User: The target is an acyltransferase from Micrococcales, possibly a single domain of it, and the binder is a nanobody.

Target sequence: MEHRAPVFQNEGTIHFGDRAEFSGAEARSFIRAIGGAVIEVGNRSYMNSGVTLTAVERIVIGDDVKLGSFVAISDYGSHELFAGSGIVRAPVVIGNNVWIGRGSFVMPGVTIGDNSVIGAGSVVTKDIPANSVAFGSPARVTKTLPETSAPRR

Starting nanobody: QVQLVESGGGSVQAGGSLRLSCAASGSSIRLFAMAWFRQAPGKGREGVAVISDKTYYADAVKGRFTISQDNAKNTLYLQMNSLKPEDTAMYYCAADARTGLVSLLFPPETYKYWGQGTQVTVSS

Backbone model:
Amino acid sequence: MEHRAPVFQNEGTIHFGDRAEFSGAEARSFIRAIGGAVIEVGNRSYMNSGVTLTAVERIVIGDDVKLGSFVAISDYGSHELFAGSGIVRAPVVIGNNVWIGRGSFVMPGVTIGDNSVIGAGSVVTKDIPANSVAFGSPARVTKTLPETSAPRR
Amino acid sequence: QVQLVESGGGSVQAGGSLRLSCAASGSSIRLFAMAWFRQAPGKGREGVAVISDKTYYADAVKGRFTISQDNAKNTLYLQMNSLKPEDTAMYYCAADARTGLVSLLFPPETYKYWGQGTQVTVSS
């Protein structure tokens, strides 16, 4: 089956670790580092179809991460909340061994701790602790997982 | 989300050395800019040293202090040599996802995550 590569727009730094994998079966992913921004994706991490990573400052994704189809991660908002407030810009960090379910959004400034799972269709507006399952719009922690250093299979 | 716990503080005579440690959990410190701050009694917090893609130091500690990290142990260190009484302060470990401009890495308001601090006292 044909595999469509991500579309890259790199005005900064985009780096993928060893054995990072991509799927374009449903749609191509878009990975954009704008204006000197940094995007890093760790070893053995996987991006399914139609994933969007858009950075104006920094998005960093750890090792053994799985991003479901149509997950979107941005470190900035498109509009001011009110006149003179400025556009929200804040780096995003996704820890190691994190699963982010299909169709989820990760908002600027969020850190998702290691080993956490984000349910499909979630909107993550605040930090998620390590070893947690979170779901919803806005995402809320619903379960604590046992601590582990081993990747999920 | 990152939890930070400092250790290694104590009392030492001027000219002595101490090594501070900051154990991190919840996330890998390699994903962050990591820093040491200090606060003397009656003063604000001031940046001491920062490590991200490079190391940076406050002028008052250059040549005497060395910041380093061990990513396998998820631990940040501050080696403090040739200590002076004016180095007496509560020392804090801090982390933030921003990297880049040095002017952004020294202000304490840049940093999202903080430890509780460890006391360093240098007597003459």
């Amino acid at each position: 089956m044909e595999h469509r590569a991500p579309v890259f727009q790199n005005e900064g730094t985009i780096h993928f670790g060893d054995r990072a994998e991509f799927s374009g079966a449903e749609a191509r992913s878009f990975i954009r580092a704008i204006g000197g921004a940094v995007i890093e994706v760790g070893n053995r991490s996987y991006m399914n179809s139609g994933v969007t990573l858009t950075a104006v400052e920094r998005i960093v994704i750890g090792d053994d991460v799985k991003l479901g189809s149509f997950v979107a991660i941005s470190d900035y908002g498109s509009h001011e909340l009110f006149a003179g407030s400025g556009i929200v810009r804040a780096p995003v960090v996704i820890g190691n061994n994190v699963w982010i379910g299909r169709g989820s959004f990760v908002m600027p400034g969020v850190t998702i701790g290691d080993n956490s799972v984000i349910g499909a269709g979630s909107v993550v507006t605040k930090d998620i602790p390590a070893n947690s399952v979170a779901f919803g719009s806005p995402a809320r922690v619903t379960k604590t997982l046992p601590e582990t250093s081993a990747p999920r299979r | 989300q990152v939890q930070l716990v400092e250790s290694g503080g104590g009392s030492v005579q001027a000219g002595g050395s101490l090594r501070l440690s900051c154990a991190a959990s919840g996330s890998s410190i390699r994903l962050f800019a990591m820093a040491w701050f200090r606060q003397a009694p009656g003063k604000g917090r001031e940046g001491v040293a920062v490590i991200s893609d490079k190391t940076y130091y406050a002028d008052a500690v250059k040549g005497r202090f060395t910041i380093s990290q061990d990513n396998a142990k998820n631990t940040l260190y501050l080696q403090m040599n040739s200590l002076k009484p004016e180095d007496t302060a509560m020392y804090y470990c801090a982390a933030d996802a921003r990297t880049g401009l040095v002017s952004l890495l020294f202000p304490p308001e840049t940093y999202k995550y903080w430890g509780q601090g460890t006391q360093v006292t240098v007597s003459s």

Where do they meet?

Expert: The site spans strands and loops of the target, with hydrophobic Val60, Pro91 and Val93 among charged residues such as Arg58, Asp63, Asp114 and Asp127. The nanobody approaches through CDR1 and CDR3. Numbering is sequential along each chain, not an antibody scheme. All structures and outcomes here are computed, not measured.

User: Each step makes substitutions in the nanobody's parent sequence, the best so far. The first is Leu31Asn in CDR1 with Lys54Thr in CDR2. Leu31 packs against the target's Val60 and Val93, and its backbone hydrogen-bonds to Arg58; Lys54 has no steady contact. What happens?

Expert: The modelled interaction gets much weaker, with no reliable pose. Polar asparagine probably suits the valines poorly, though Lys54Thr may contribute.

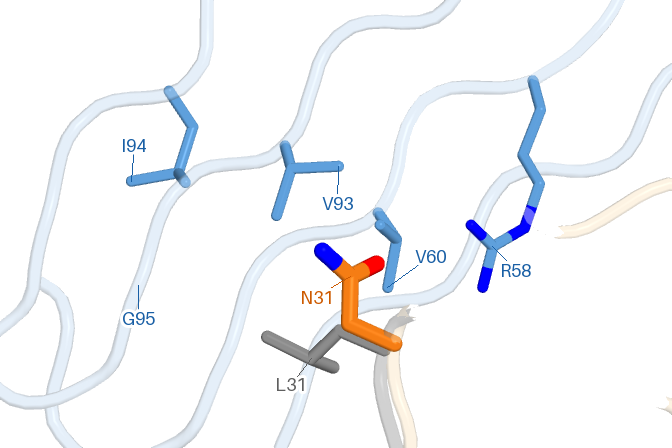
Leu31Asn laid onto the parent's pose, with the old side chain gray, the new one orange, and target residues, including Arg58, Val60 and Val93, blue. These views use one predicted model apiece and draw its polar contacts as dashes; the text follows the consensus of the predictions, so the two can differ.

User: What about Ser27His with Thr99Ser? Ser27 in CDR1 grazes the target's Thr111, Gly113 and Asp114; Thr99 in CDR3 rests against Arg58.

Expert: The predicted effect is positive, and this becomes the parent sequence. His27 only brushes Asp114, while Ser99 hydrogen-bonds to Glu57. The pose shifts: Ser28 gains a backbone hydrogen bond to the target's Asp114, Leu31 reaches Gly95 and Phe32 reaches Thr111. Ala97 loses its bond to Arg58, and Arg98 leaves Glu57 and Pro91. Better seating of CDR1 may explain the gain, but neither substitution can be credited alone.

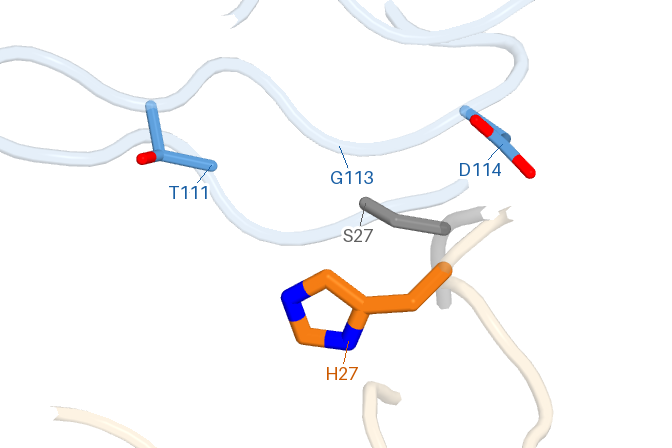
Ser27His beside the target's Thr111, Gly113 and Asp114.

User: Next come His27Tyr and, in CDR3, Thr110Phe. His27 skims the target's Asp114, and the nanobody's Thr110 has no steady partner.

Expert: This variant is predicted to bind far more weakly and finds no dependable pose. Both side chains grow, but their sparse original contacts don't explain the loss.

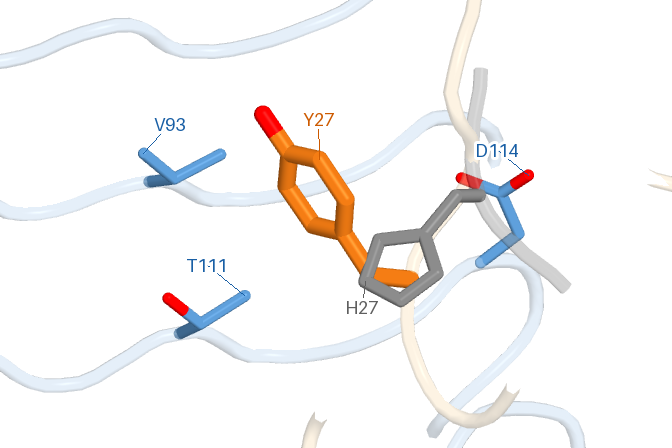
His27Tyr with the target's Val93, Thr111 and Asp114.

User: And Tyr113Phe in CDR3? The tyrosine currently hydrogen-bonds to the target's Asp127.

Expert: The modelled interaction gets stronger, so Phe113 is carried forward. Its ring packs against the target's Thr111. Only the hydroxyl is removed, which suggests that packing is worth more here than that hydrogen bond.

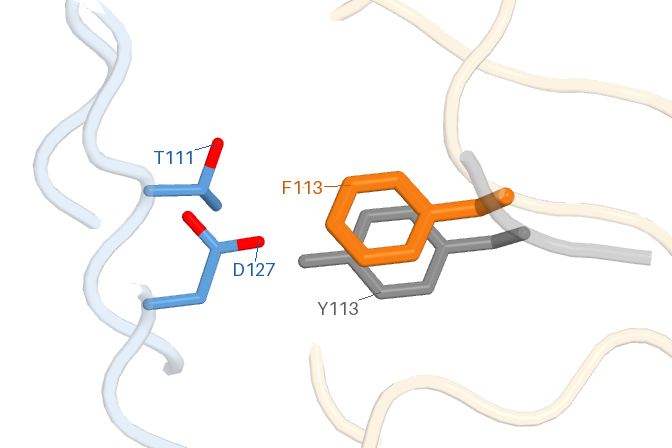
Tyr113Phe near the target's Thr111 and Asp127.

User: Next door is Lys112Leu. Lys112 hydrogen-bonds to the target's Thr111 and Gly109 backbone, and lies against Asp127 in a salt bridge.

Expert: The predicted effect is strongly negative, leaving no trustworthy pose. Leucine has neither a charge nor a side-chain hydrogen-bond donor, so it likely cannot satisfy this polar spot.

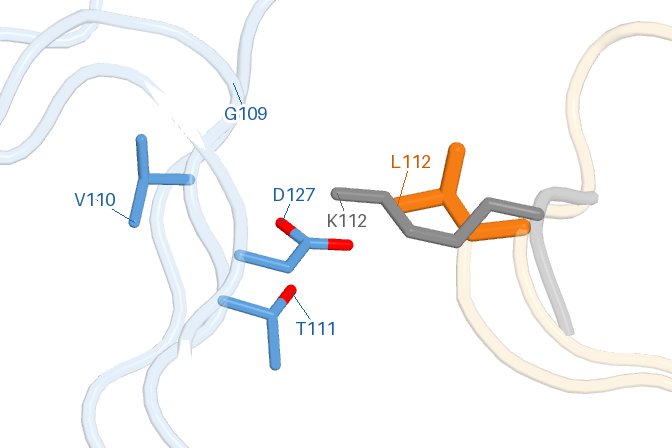
Lys112Leu overlaid on the parent's pose, by the target's Gly109, Thr111 and Asp127.

User: How do Gly100Ser and Leu101Asp fare? Neither CDR3 residue touches the target steadily.

Expert: The design is predicted to bind more tightly, and both join the parent sequence. Ser100 just grazes the target's Arg58, and Asp101 has no steady contact, so contacts don't account for the gain. An effect on the loop's shape is possible.

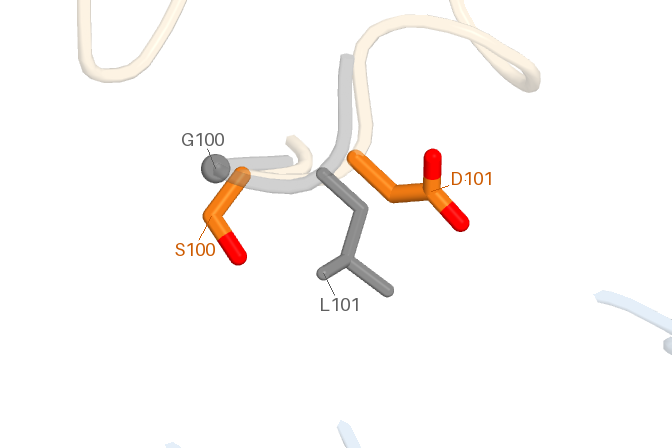
Gly100Ser and Leu101Asp, with no target residue close enough to be drawn.

User: Consider Gly26Met with Leu31Val in CDR1. Gly26 makes a backbone-to-backbone hydrogen bond with the target's Asp114, and Leu31 now sits against Val60, Gly62 and Gly95.

Expert: The modelled interaction gets far weaker. Met26 keeps the backbone bond and touches Ala130, while Val31 packs against Val60 and Val93 but misses both glycines. His27 meets the target's Gly113, and the nanobody's Asp53 approaches the like-charged Glu40. Valine may be too short, though methionine could share the blame.

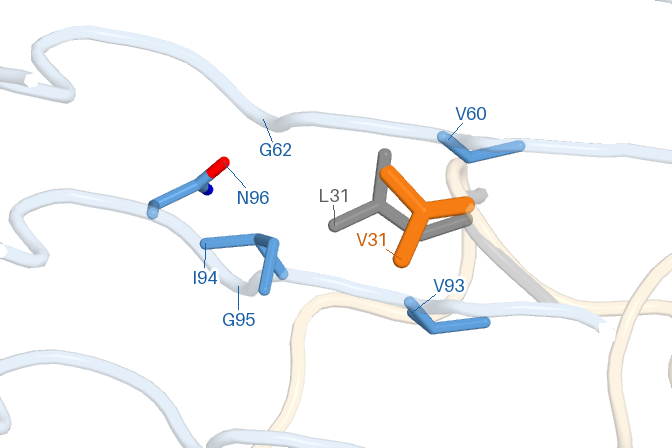
Leu31Val among the target's Val60, Gly62, Val93 and Gly95.

User: What of Asp53Val with Phe113Ile? Asp53 in CDR2 now forms a salt bridge with the target's Arg58, and Phe113 leans on Thr111.

Expert: Predicted binding is much weaker, and no pose is convincing. Valine cannot pair with arginine, and isoleucine lacks the flat ring; either loss could be responsible.

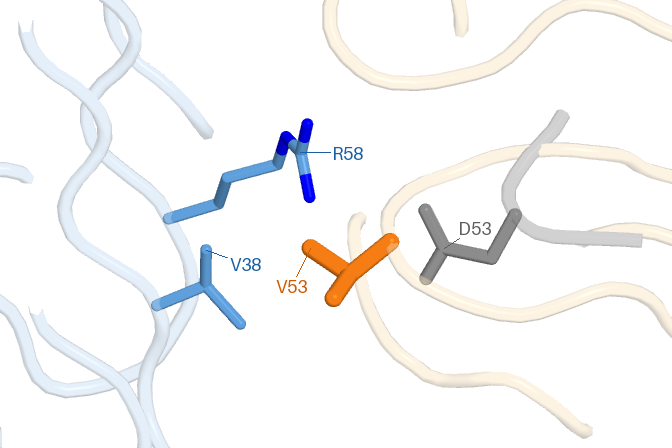
Asp53Val near the target's Val38 and Arg58.

User: Take Ser28Asn with Arg98Asn. Ser28 in CDR1 hydrogen-bonds to the target's Asn96 and Asp114. Arg98 in CDR3 now forms a salt bridge with Glu40 and, despite their like charges, packs against Arg58, which its backbone also hydrogen-bonds.

Expert: The predicted effect is sharply negative, without a settled pose. Asparagine lacks arginine's reach and charge, and may also crowd position 28, but this step cannot separate the two.

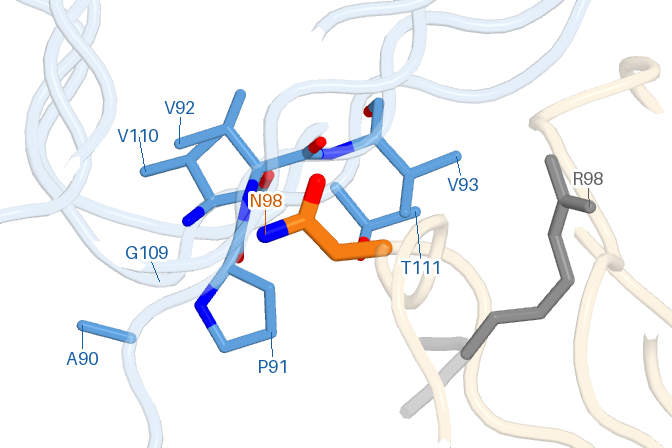
Arg98Asn placed on the parent's pose, near the target's Pro91, Val93 and Thr111.

User: Then His27Trp with Leu31Ile? His27 lightly touches the target's Thr111 and Asp114, and Leu31 covers Val60, Gly62 and Gly95.

Expert: The modelled interaction gets much weaker, and the pose is uncertain. Isoleucine is as hydrophobic as leucine but branches nearer the backbone, so shape may matter. Tryptophan might also be too bulky.

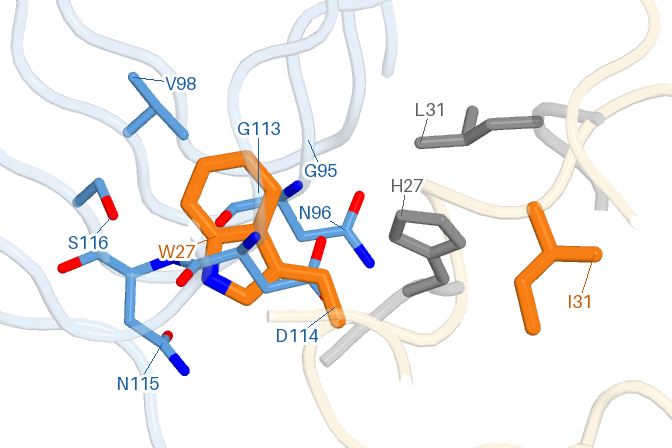
Leu31Ile and His27Trp laid onto the parent's pose, with the target's Gly95, Asn96 and Asp114.

User: Suppose Leu31Gln comes with Ala97Trp. Leu31 has those same partners, and Ala97 in CDR3 packs against the target's Pro91.

Expert: The pair is predicted to bind far more weakly, with no credible pose. Glutamine brings a polar group to a nonpolar patch, and tryptophan may not fit where a methyl group sits. Either could be enough.

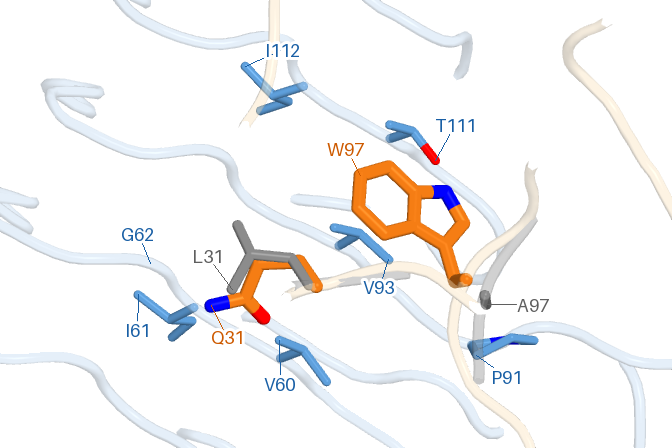
Ala97Trp and Leu31Gln overlaid on the parent's pose, near the target's Val60, Gly62 and Pro91.

User: What does Arg98Tyr do alone, given the arginine's contacts with the target's Glu40 and Arg58?

Expert: Its predicted effect is strongly negative, and no reliable pose emerges. This isolates position 98 as important. Tyrosine could stack against an arginine, but cannot form the salt bridge to Glu40.

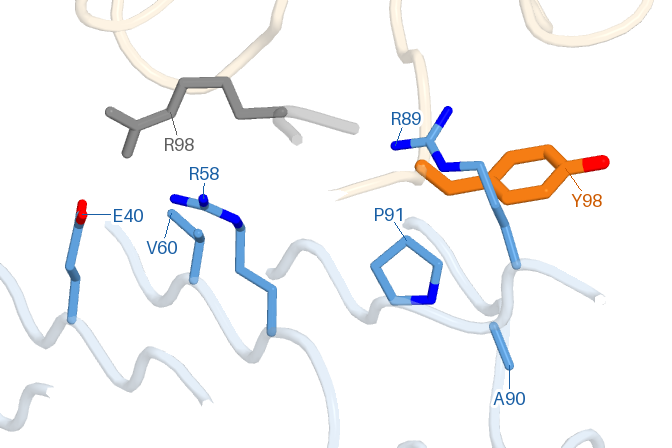
Arg98Tyr placed on the parent's pose, beside the target's Glu40, Arg58 and Pro91.

User: And Arg98Asp, reversing the charge that meets the target's Glu40 and Arg58?

Expert: The modelled interaction gets far weaker, again without a dependable pose. Aspartate might in principle pair with Arg58, but it is short and would tend to repel Glu40. Relieving the like-charge contact apparently doesn't compensate.

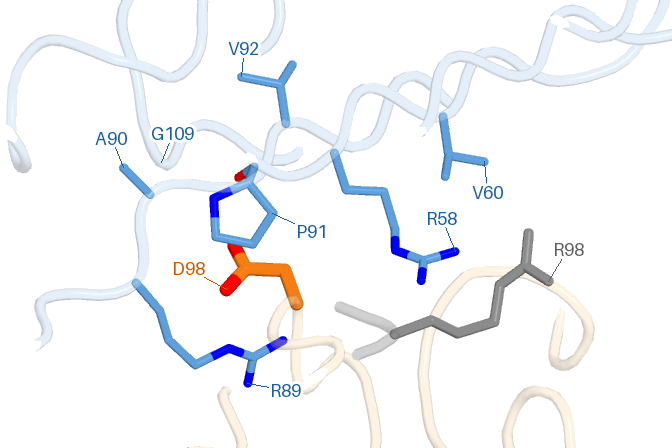
Arg98Asp laid onto the parent's pose, near the target's Arg58, Val60 and Pro91.

User: How about Gly26Asn, where the glycine's backbone bonds to that of the target's Asp114?

Expert: It is predicted to bind more weakly. Asn26 keeps that bond, packs against Ala130 and hydrogen-bonds to Asn131, but the nanobody's Ser28 loses a hydrogen bond to Asp114. A side chain here may disturb the loop more than its new contacts repay.

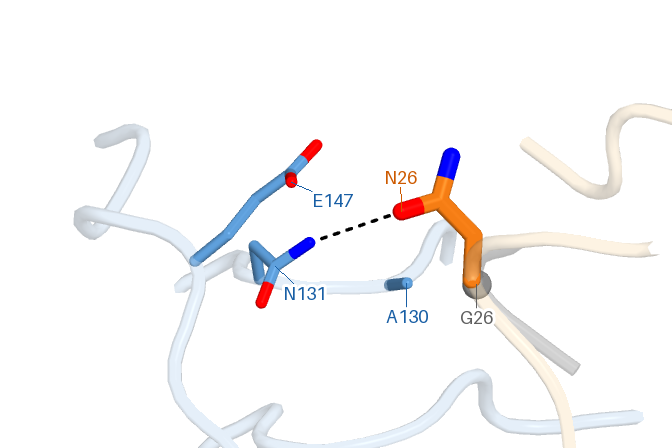
Gly26Asn with the target's Ala130, Asn131 and Glu147.

User: What follows from Arg98Trp, replacing the side chain that engages the target's Glu40 and Arg58?

Expert: The predicted effect is heavily negative, with no well-defined pose. Even a large ring fails to stand in for arginine. Every replacement tried lacks its positive charge and flexible reach, which are probably what this position needs.

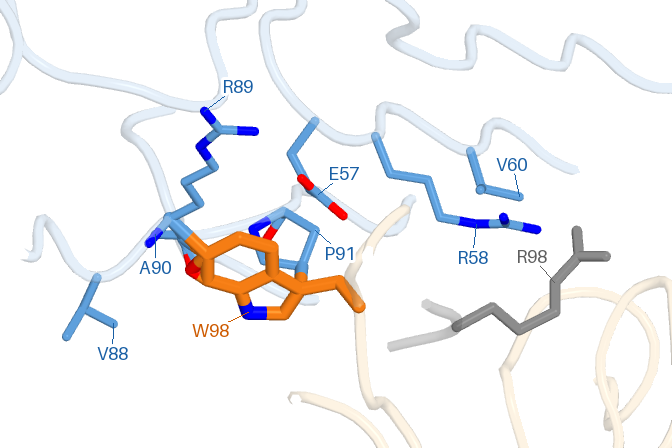
Arg98Trp near the target's Glu57, Arg58 and Pro91.

User: In CDR1, what about Arg30Gln with Leu31Phe? Arg30 forms a salt bridge with the target's Asp63, and Leu31 lies over Val60, Gly62 and Gly95.

Expert: The modelled interaction gets much weaker. Gln30 has no steady contact, Phe31 touches Val60, Gly62 and Asn96, and Phe32 comes off the target's Thr111. The lost charge pair, a ring that displaces the loop, or both could explain it.

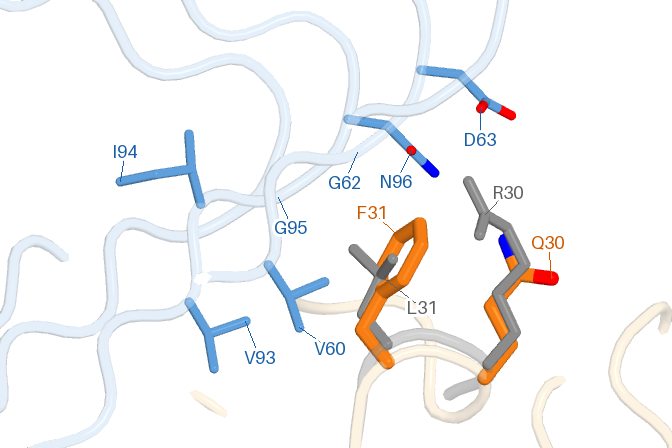
Leu31Phe and Arg30Gln by the target's Val60, Gly62, Asp63 and Asn96.

User: Now Gly26Lys with Asp53Lys. Gly26 has its backbone bond to the target's Asp114, and Asp53 pairs with Arg58.

Expert: This design is predicted to bind much more weakly. The pose shifts, and Lys26 touches Ala130 but loses the backbone bond. Lys53 pairs with the target's Glu40 instead. The target's Arg58 gains a salt bridge from Asp96 and a backbone hydrogen bond from Ala97, but loses Arg98's packing. The new charge pairs seemingly cannot replace the original arrangement.

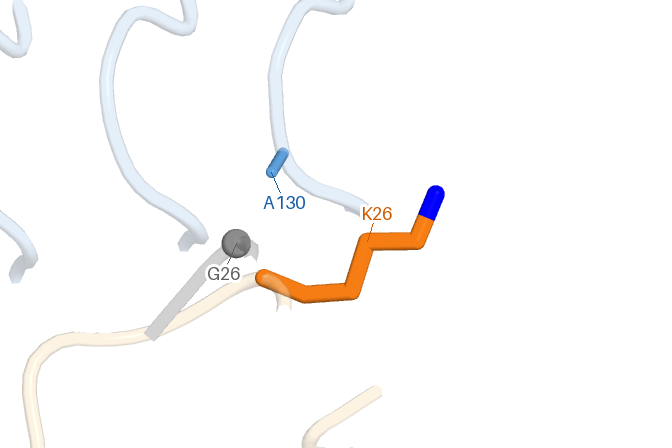
Gly26Lys next to the target's Ala130.

User: And Ser28Thr with Ala97Val? Ser28 hydrogen-bonds to the target's Asn96 and Asp114, and Ala97 rests on Pro91.

Expert: The predicted effect is negative. Thr28 keeps the hydrogen bonds and adds packing against Asn96, Val97 still meets Pro91, and the nanobody's Asp53 nears the target's Glu40. That repulsion or the added bulk may be the cost, but the contacts give no clear answer.

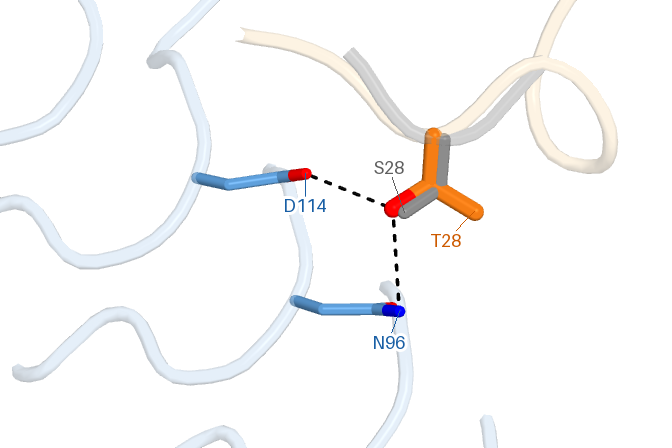
Ser28Thr with the target's Asn96 and Asp114.

User: Which design is best overall?

Expert: The one carrying Ser27His, Thr99Ser, Gly100Ser, Leu101Asp and Tyr113Phe. It is predicted to bind far more tightly than the start, with a confidently modelled interface.

Final nanobody: QVQLVESGGGSVQAGGSLRLSCAASGHSIRLFAMAWFRQAPGKGREGVAVISDKTYYADAVKGRFTISQDNAKNTLYLQMNSLKPEDTAMYYCAADARSSDVSLLFPPETYKFWGQGTQVTVSS

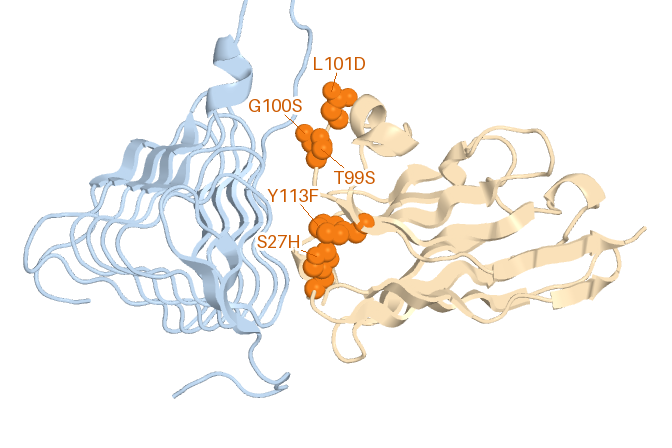
The whole final complex, with the target pale blue, the nanobody pale orange, and side chains that differ from the start as orange spheres.

User: What does this target want from a binder?

Expert: Single substitutions give the clearest lessons. The predictions favor long, positive side chains in CDR3: Arg98 for the target's Glu40, and Lys112 for its Asp127, Thr111 and Gly109 backbone. They prefer phenylalanine to tyrosine at 113, against the target's Thr111, and glycine at 26, against the Asp114 backbone.

On less certain evidence from paired substitutions, they favor leucine at 31 over the target's Val60, Gly62 and Gly95, a small hydroxyl side chain at 28 for Asn96 and Asp114, arginine at 30 for Asp63, aspartate at 53 for Arg58, and alanine at 97 for Pro91. Phe32 adds packing against the target's Val93 and Thr111, but is never varied.

The predictions argue against removing the charges at 98 and 112 or adding a side chain at 26. More tentatively, they disfavor larger rings at 27, extra bulk at 28 and 97, and polar or differently shaped replacements for Leu31.